Engineer: The target is the putative 3-methyladenine DNA glycosylase from Desulfitobacterium hafniense.

Target sequence: MKRLGREFYNRDSLIVARELLGKVLVHEIEGQKVSARIVETEAYRGIEDKAAHSYGGKRTPRVEVMYGGPGFSYVFIVYGMHYCFNVVTREEGNPQAVLIRAAEPREGSELMAQNRFKKSYHQLNKSQILGLTNGPGKLCRALSIDKSLNGEDLCGSKLYVAEESQESLSIVTAKRVGIDYAEEAKDYPWRFYLEDSQYVSVK

Starting nanobody: QLQLVESGGGLVQAGGSMRLSCAASGSTDGYYAGWHRQAPGKQRELVAAIADDETKYDDSVKGRFTISRDNTKNTVYLQMNSLKVEDTAVYYCARANEYAVYGDLYWGQGTQVTVSS

Here is the predicted structure of the unmutated complex.
């Protein structure tokens, strides 16, 4: 599979969010691989976006990664319990990003089952199989993505996004999840997901 | 809008037990629920949380406190055993209404727990 290059990420977060759908997120772990097909994304459009961490030009040490070059990861912890994975987009100094919200397992399902449920994959019921990666914190746990991967170069060999055979995709456009505080930005249609996937976190 | 109603606080002797409840009205996906506490002159701190069938406890309460939930009643509980004077604080329920990573928590009004020696 062809790895996405820097030029893919150096575009508007709305474009990247839509085009990441159907691509495969891959984490190489000491000669093993876990991977999942991206089915749900959200765009966060930088200093003008009241829902973004960089709203108003905010530039703290935590948010500094977003101001770097395109194609780097931005990983942060939520509620002290779960990590969430974002892709930085646009040129250096432009703090746009795309959140990966859900994915479909590809390679490494046994490691995902162990990470998520402390079980063998074949011990999982249907709800648990869908629950391997059908949410932003869940997919990070399944793919072993944590703070140590913050600022990782996605054009490298450790954590990357690759093309899969691209069929015609049916994409749904919707509001972002859980940003009621963001005033008018809560209603912007900046979440994208594959209509036919059972792994989408919120339809 | 998610609204949270806490109950169960009050005065208890050291070594005693108490159960806090937090009932939610409105829609919630049941993803995140937590209990935080704030002692006089201190910052609000996480005590216990439950998300995605995982639990997390502050070290000071492990083995004494148990968080649980009843999704049929949309209610989260904190069972507190072997209470110590140091557990005296206002206890706040926190919930997330949706599977949100950029969103804020919804908070209850708080309930006072006072542990006397």
């Amino acid at each position: 599979m062809k790895r996405l290059g820097r030029e893919f990420y150096n575009r508007d977060s709305l474009i990247v969010a839509r085009e990441l759908l159907g691509k495969v997120l891959v984490h190489e772990i000491e000669g093993q691989k876990v991977s999942a097909r991206i089915v749900e994304t959200e765009a966060y459009r930088g200093i003008e976006d009241k829902a973004a961490h960089s709203y108003g030009g905010k530039r703290t040490p935590r948010v500094e990664v977003m101001y770097g070059g395109p194609g780097f990861s931005y990983v942060f912890i939520v509620y002290g319990m779960h990590y969430c994975f974002n892709v930085v987009t646009r040129e250096e100094g432009n703090p746009q990003a795309v959140l990966i919200r859900a994915a479909e397992p590809r390679e490494g399902s046994e490691l995902m089952a162990q990470n998520r449920f402390k079980k063998s994959y074949h011990q999982l019921n249907k709800s648990q199989i869908l629950g391997l990666t059908n949410g932003p914190g869940k997919l990070c746990r399944a793919l072993s993505i944590d703070k140590s991967l913050n600022g990782e170069d996605l054009c490298g060999s450790k954590l990357y996004v690759a093309e899969e055979s691209q069929e015609s995709l049916s994409i749904v456009t919707a509001k972002r999840v859980g940003i009621d505080y963001a005033e008018e930005a809560k209603d912007y249609p900046w979440r994208f997901y594959l209509e036919d996937s059972q792994y989408v976190s919120v339809k | 809008q998610l609204q949270l109603v806490e109950s169960g606080g009050g005065l208890v002797q050291a070594g005693g037990s108490m159960r806090l409840s937090c009932a939610a009205s409105g829609s919630t996906d049941g993803y995140y629920a937590g209990w935080h506490r704030q002692a006089p002159g201190k910052q609000r701190e996480l005590v216990a949380a439950i998300a995605d069938d995982e639990t997390k406890y502050d070290d000071s309460v492990k083995g004494r406190f148990t968080i649980s939930r009843d999704n049929t009643k949309n209610t989260v509980y904190l069972q507190m055993n072997s209470l110590k004077v140091e557990d005296t604080a206002v206890y706040y329920c926190a919930r997330a209404n949706e599977y949100a990573v950029y969103g804020d928590l919804y908070w209850g009004q708080g309930t006072q727990v006072t542990v006397s020696s």

Analyst: Every structure and outcome here is predicted, and none comes from measurement.

Engineer: Numbering each chain sequentially, should the nanobody variant with Y99D and G103E bind worse than the start?

Analyst: Yes, it is predicted to bind worse, so the start remains our template, the best design so far. In CDR3, Tyr99 lies against the target's Gly135 and Pro136, and its backbone hydrogen bonds to target Arg101. Binder Gly103 only grazes the target's Tyr79, Gly178 and Tyr181. The variant cannot be placed reliably, so the lost ring, lost glycine flexibility and added negative charges are only possible causes.

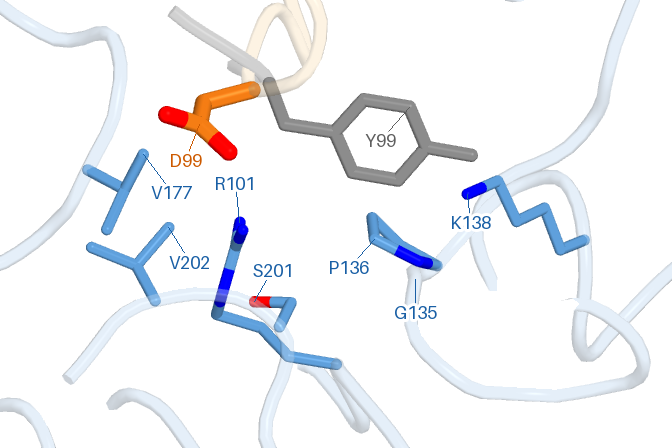
Y99D near target Arg101, Gly135 and Pro136, with the old side chain gray, the new one orange and target residues blue. The close-ups each come from a single predicted structure, whose polar contacts are dashed; the text follows the consensus of the predictions, so the two can differ.

Engineer: What's the binding outcome of A51W with D104Q?

Analyst: A large predicted improvement, and this becomes the template. In CDR2, Ala51 touches only target Met81, whereas tryptophan also reaches the target's His82, Gly137, Lys138 and Arg141, hydrogen bonding to that histidine. In CDR3, Asp104 just brushes target Tyr79, while the neutral glutamine rests against target Tyr181. Broader contact may explain the gain, but this pair alone cannot apportion the credit.

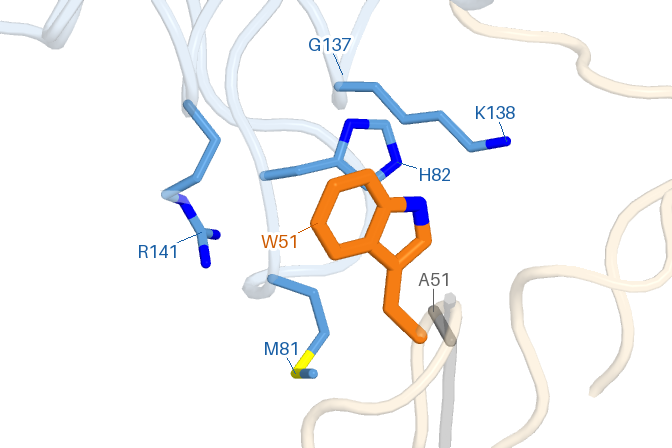
A51W with target Met81, His82, Gly137, Lys138 and Arg141.

Engineer: Do E54Q and A100L leave binding intact?

Analyst: No, they are expected to impair it, and the template stays. Glu54 in CDR2 forms a salt bridge with target Arg141, which glutamine replaces with a hydrogen bond and packing. In CDR3, Leu100 touches target Val177 as well as Gly178, but lacks alanine's backbone hydrogen bond to target Tyr79. Binder Gln104 also leaves target Tyr181. Either mutation could be responsible.

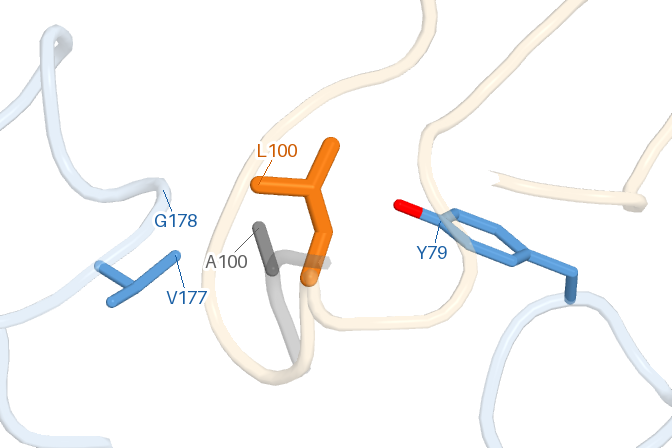
A100L with target Tyr79, Val177 and Gly178.

Engineer: Before I put W51A on the order sheet, does it hurt binding?

Analyst: Yes, predicted binding suffers, so Trp51 stays in the template. Alanine scarcely reaches target Met81 and gives up the ring's other contacts. Because binder Gln104 is retained, this isolates position 51: in this background, tryptophan does better than alanine.

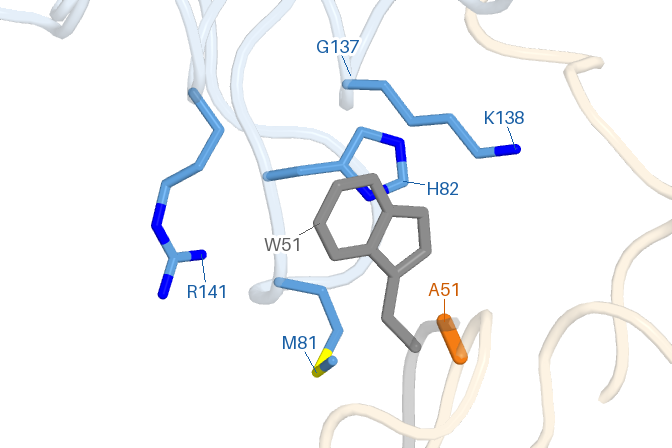
W51A with target Met81, His82, Gly137, Lys138 and Arg141.

Engineer: Should the L105P variant bind worse than the template?

Analyst: No, it is predicted to bind better, and it becomes the template. Both side chains at this CDR3 position sit against target Tyr79. Elsewhere, binder Glu98 gains a salt bridge to target Lys138, while binder Tyr99 and Ala100 pick up target Gly135 and Val177, respectively. Proline restricts the backbone, so it may hold the loop in a shape that suits this surface.

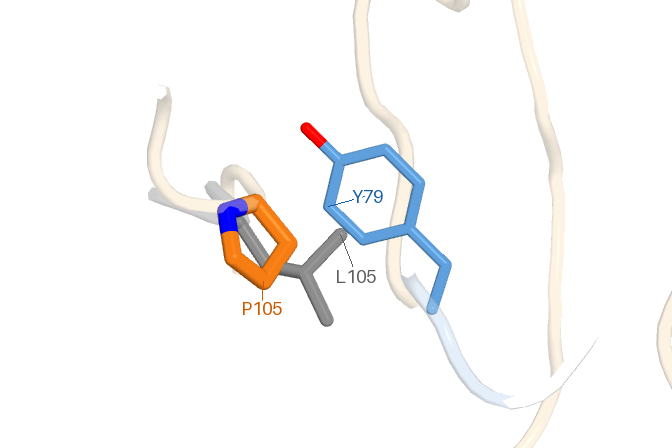
L105P beside target Tyr79.

Engineer: What happens to binding with W51D and Y99N?

Analyst: No meaningful shift is predicted, so neither is kept. Binder Asp51 retains only target Met81. Binder Asn99 keeps the backbone bond to target Arg101 and contact with target Val202, but loses tyrosine's hydrogen bond to target Lys138. The salt bridge to target Arg116 passes from binder Asp52 to Asp53, and framework Leu46 meets target Gly80. This rearrangement may offset the loss of both rings.

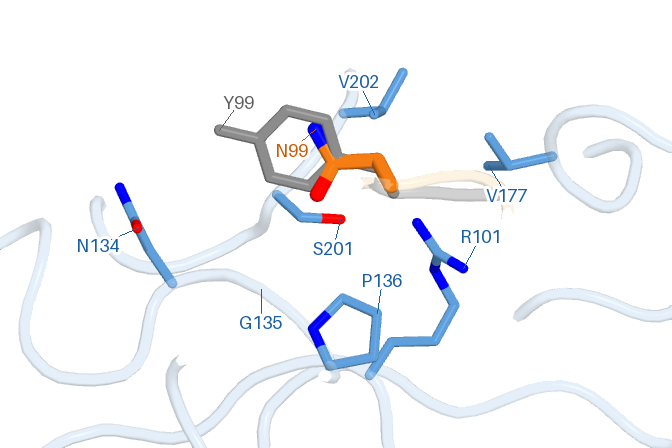
Y99N with target Arg101, Gly135, Ser201 and Val202.

Engineer: Is binding preserved with E98Y and V101F?

Analyst: No, modelled binding is severely impaired, and the template stands. In CDR3, Glu98 pairs with target Lys138, and Val101 nestles among the target's Val78, Cys84, Leu99 and Pro136. The variant has no trustworthy placement on the target. Phenylalanine may overfill that hydrophobic site, and tyrosine removes a complementary charge, but their effects cannot be separated.

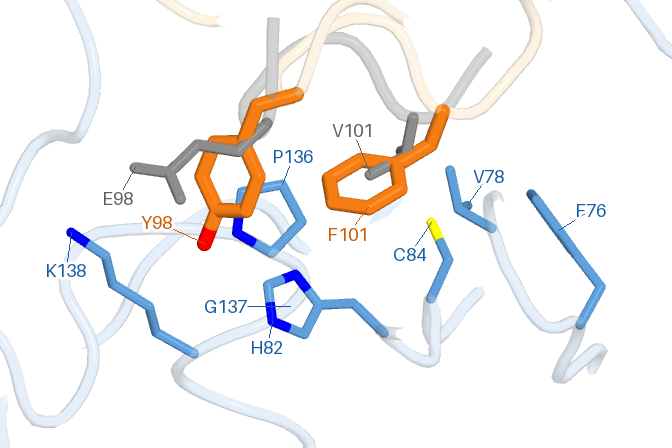
V101F and E98Y with target Val78, Cys84, Pro136 and Lys138.

Engineer: Before I order A49Y with W51N, does that pair hurt binding?

Analyst: No, it's predicted to be essentially neutral, and we keep the template. In CDR2, Ala49 touches target Met81. Tyrosine keeps that contact and adds hydrogen bonds to the methionine's backbone and to target Arg141. Binder Asn51 holds none of tryptophan's contacts, while binder Asp53 engages target Arg116 and Phe117. The gains and losses plausibly cancel.

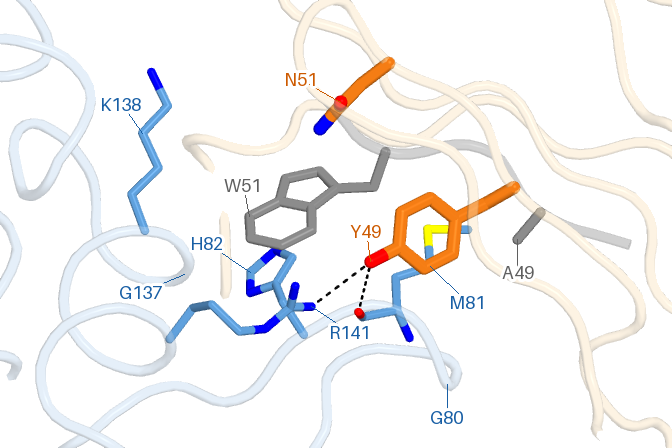
W51N and A49Y with target Met81, His82 and Arg141.

Engineer: Should W51S bind worse than the template?

Analyst: No, it is expected to bind better, and this is the new template. Serine keeps only the contact with target Met81. However, binder Leu46 gains target Gly80, and binder Asp53 takes over from Asp52 in pairing with target Arg116, also touching target Phe117. A small polar residue may let CDR2 settle differently. Similar shifts accompany the neutral Asp51 and Asn51 variants, though, and alanine fares worse in an earlier template, so neither these contacts nor size fully explains the gain.

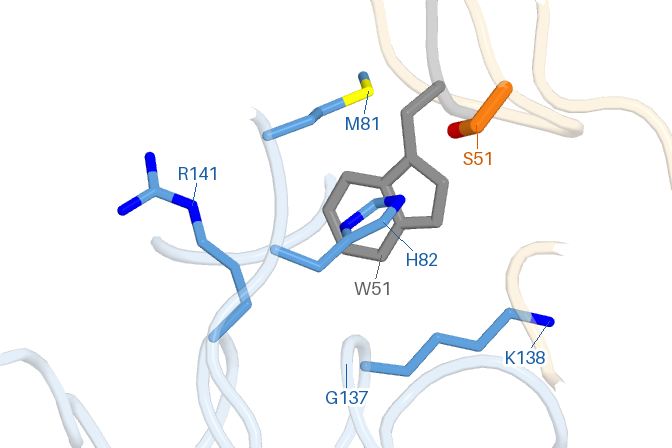
W51S with target Met81, His82, Gly137, Lys138 and Arg141.

Engineer: What's the binding outcome of A100L alone?

Analyst: A large predicted reduction, so alanine stays. Leucine keeps the backbone bond to target Tyr79 and contact with target Gly178, but loses target Val177. Further away, binder Tyr32 moves from target Tyr79 to His82, and binder Leu46 leaves target Gly80. Both variants carrying this leucine do worse, suggesting that extra bulk here disturbs how the nanobody sits.

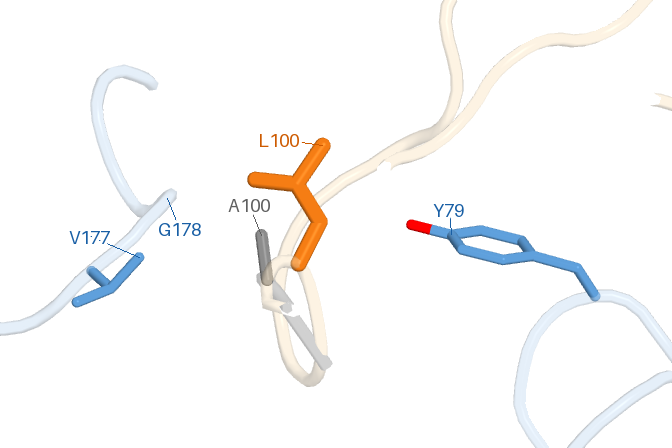
A100L beside target Tyr79, Val177 and Gly178.

Engineer: Does S51T leave binding intact?

Analyst: Yes, computed binding is essentially untouched, and serine stays. Both small hydroxyl side chains contact target Met81. The extra methyl group appears to be tolerated, although binder Asp53 no longer touches target Phe117.

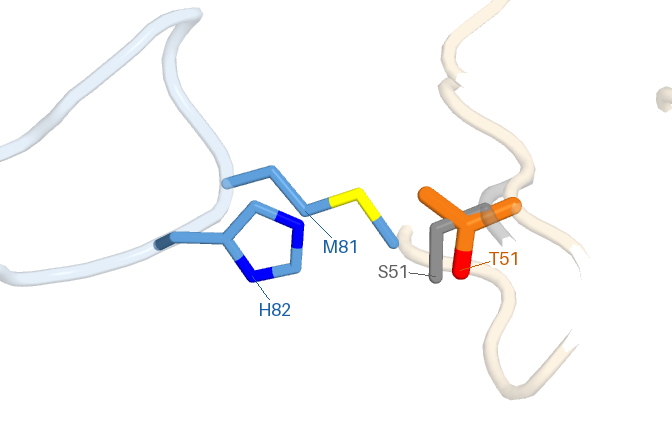
S51T with target Met81 and His82.

Engineer: Before D53Y goes on the order sheet, does it hurt binding?

Analyst: Yes, binding is predicted to suffer, so it is dropped. Asp53 in CDR2 forms a salt bridge with target Arg116 and touches target Phe117, whereas tyrosine lies against target His82. Binder Ser51 and Leu46 also lose their contacts with target Met81 and Gly80. Aromatic packing seems a poor substitute for that charge pair.

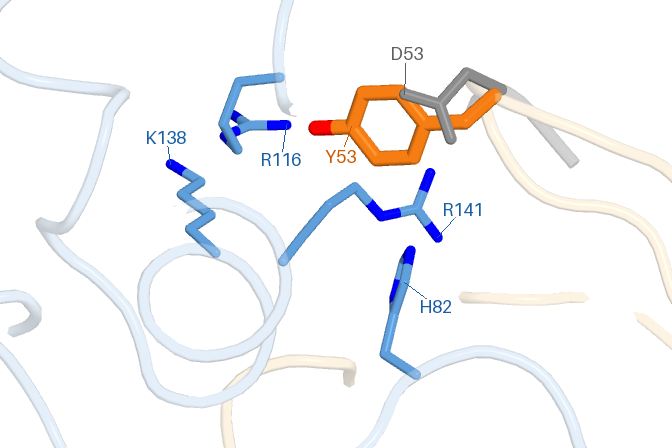
D53Y, with the old binder laid onto the new pose, near target His82, Arg116, Lys138 and Arg141.

Engineer: Should T28I bind worse than the template?

Analyst: No, the prediction is about the same, and the template is unchanged. Neither threonine nor the more hydrophobic isoleucine makes lasting contact with the target from this CDR1 position, which probably explains the indifference.

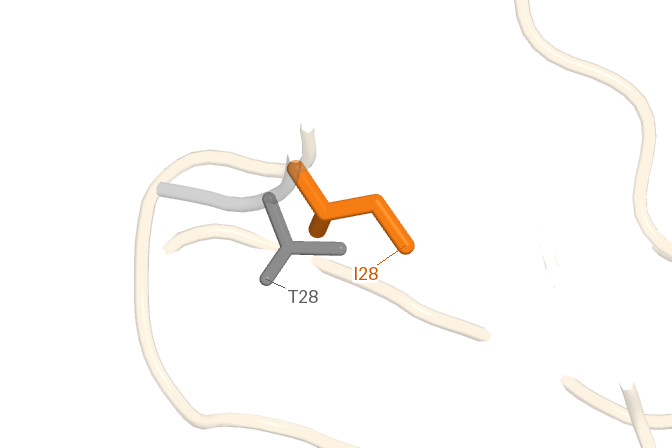
T28I, with no target residue close enough to be drawn.

Engineer: What's the binding outcome of A96H with Y99N?

Analyst: No meaningful predicted shift, so neither is carried forward. In CDR3, His96 contacts target Tyr79, as alanine does. Binder Asn99 trades the target's Gly135, Lys138 and Ser201 for Val202, again preserving the backbone bond to target Arg101. That bond may matter more than the ring, although asparagine is never tested alone.

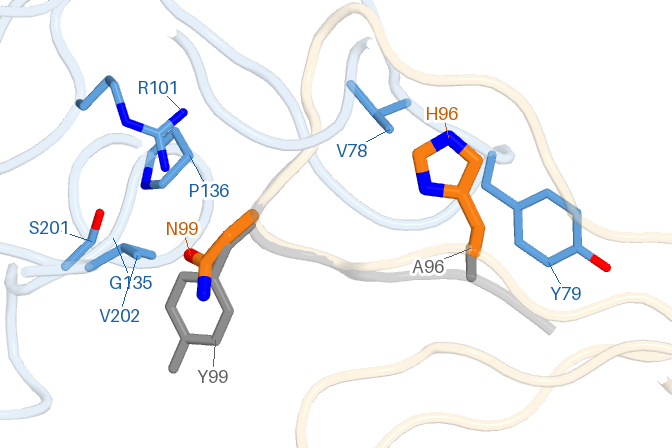
Y99N and A96H with target Tyr79, Arg101, Gly135 and Val202.

Engineer: Which design is best overall?

Analyst: The template carrying A51S, D104Q and L105P relative to the start. It is predicted to bind far better than the start, with a confidently modelled interface, though D104Q's own contribution is never isolated.

Its sequence: QLQLVESGGGLVQAGGSMRLSCAASGSTDGYYAGWHRQAPGKQRELVAAISDDETKYDDSVKGRFTISRDNTKNTVYLQMNSLKVEDTAVYYCARANEYAVYGQPYWGQGTQVTVSS

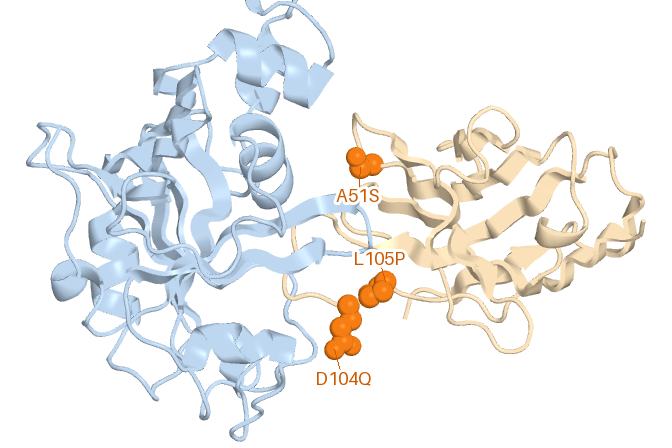
The whole final complex, with the target pale blue, the binder pale orange and the side chains changed by A51S, D104Q and L105P as orange spheres.

Engineer: What does this target want from a binder?

Analyst: The predictions favor a closely fitting CDR3, with small Ala100 beside target Val177 and Gly178, compact hydrophobic Val101 among target Val78, Cys84, Leu99 and Pro136, and rigid Pro105 against target Tyr79. Binder Tyr102, never varied, lies against the target's Tyr44, His53 and Phe76 and hydrogen bonds to its Asn86. Binder position 99 offers a backbone bond to target Arg101 with either tyrosine or asparagine.

Outside CDR3, the binder's Tyr32, Leu46, Ala49, Ser51 and Lys56 surround the target's Tyr79 to Met81 stretch. The predictions favor serine or threonine at binder position 51, and acidic Asp53 and Glu54 facing target Arg116. They disfavor leucine at 100, tyrosine at 53 and, relative to tryptophan, alanine at 51. They also argue against Y99D with G103E and E98Y with V101F, though only as pairs.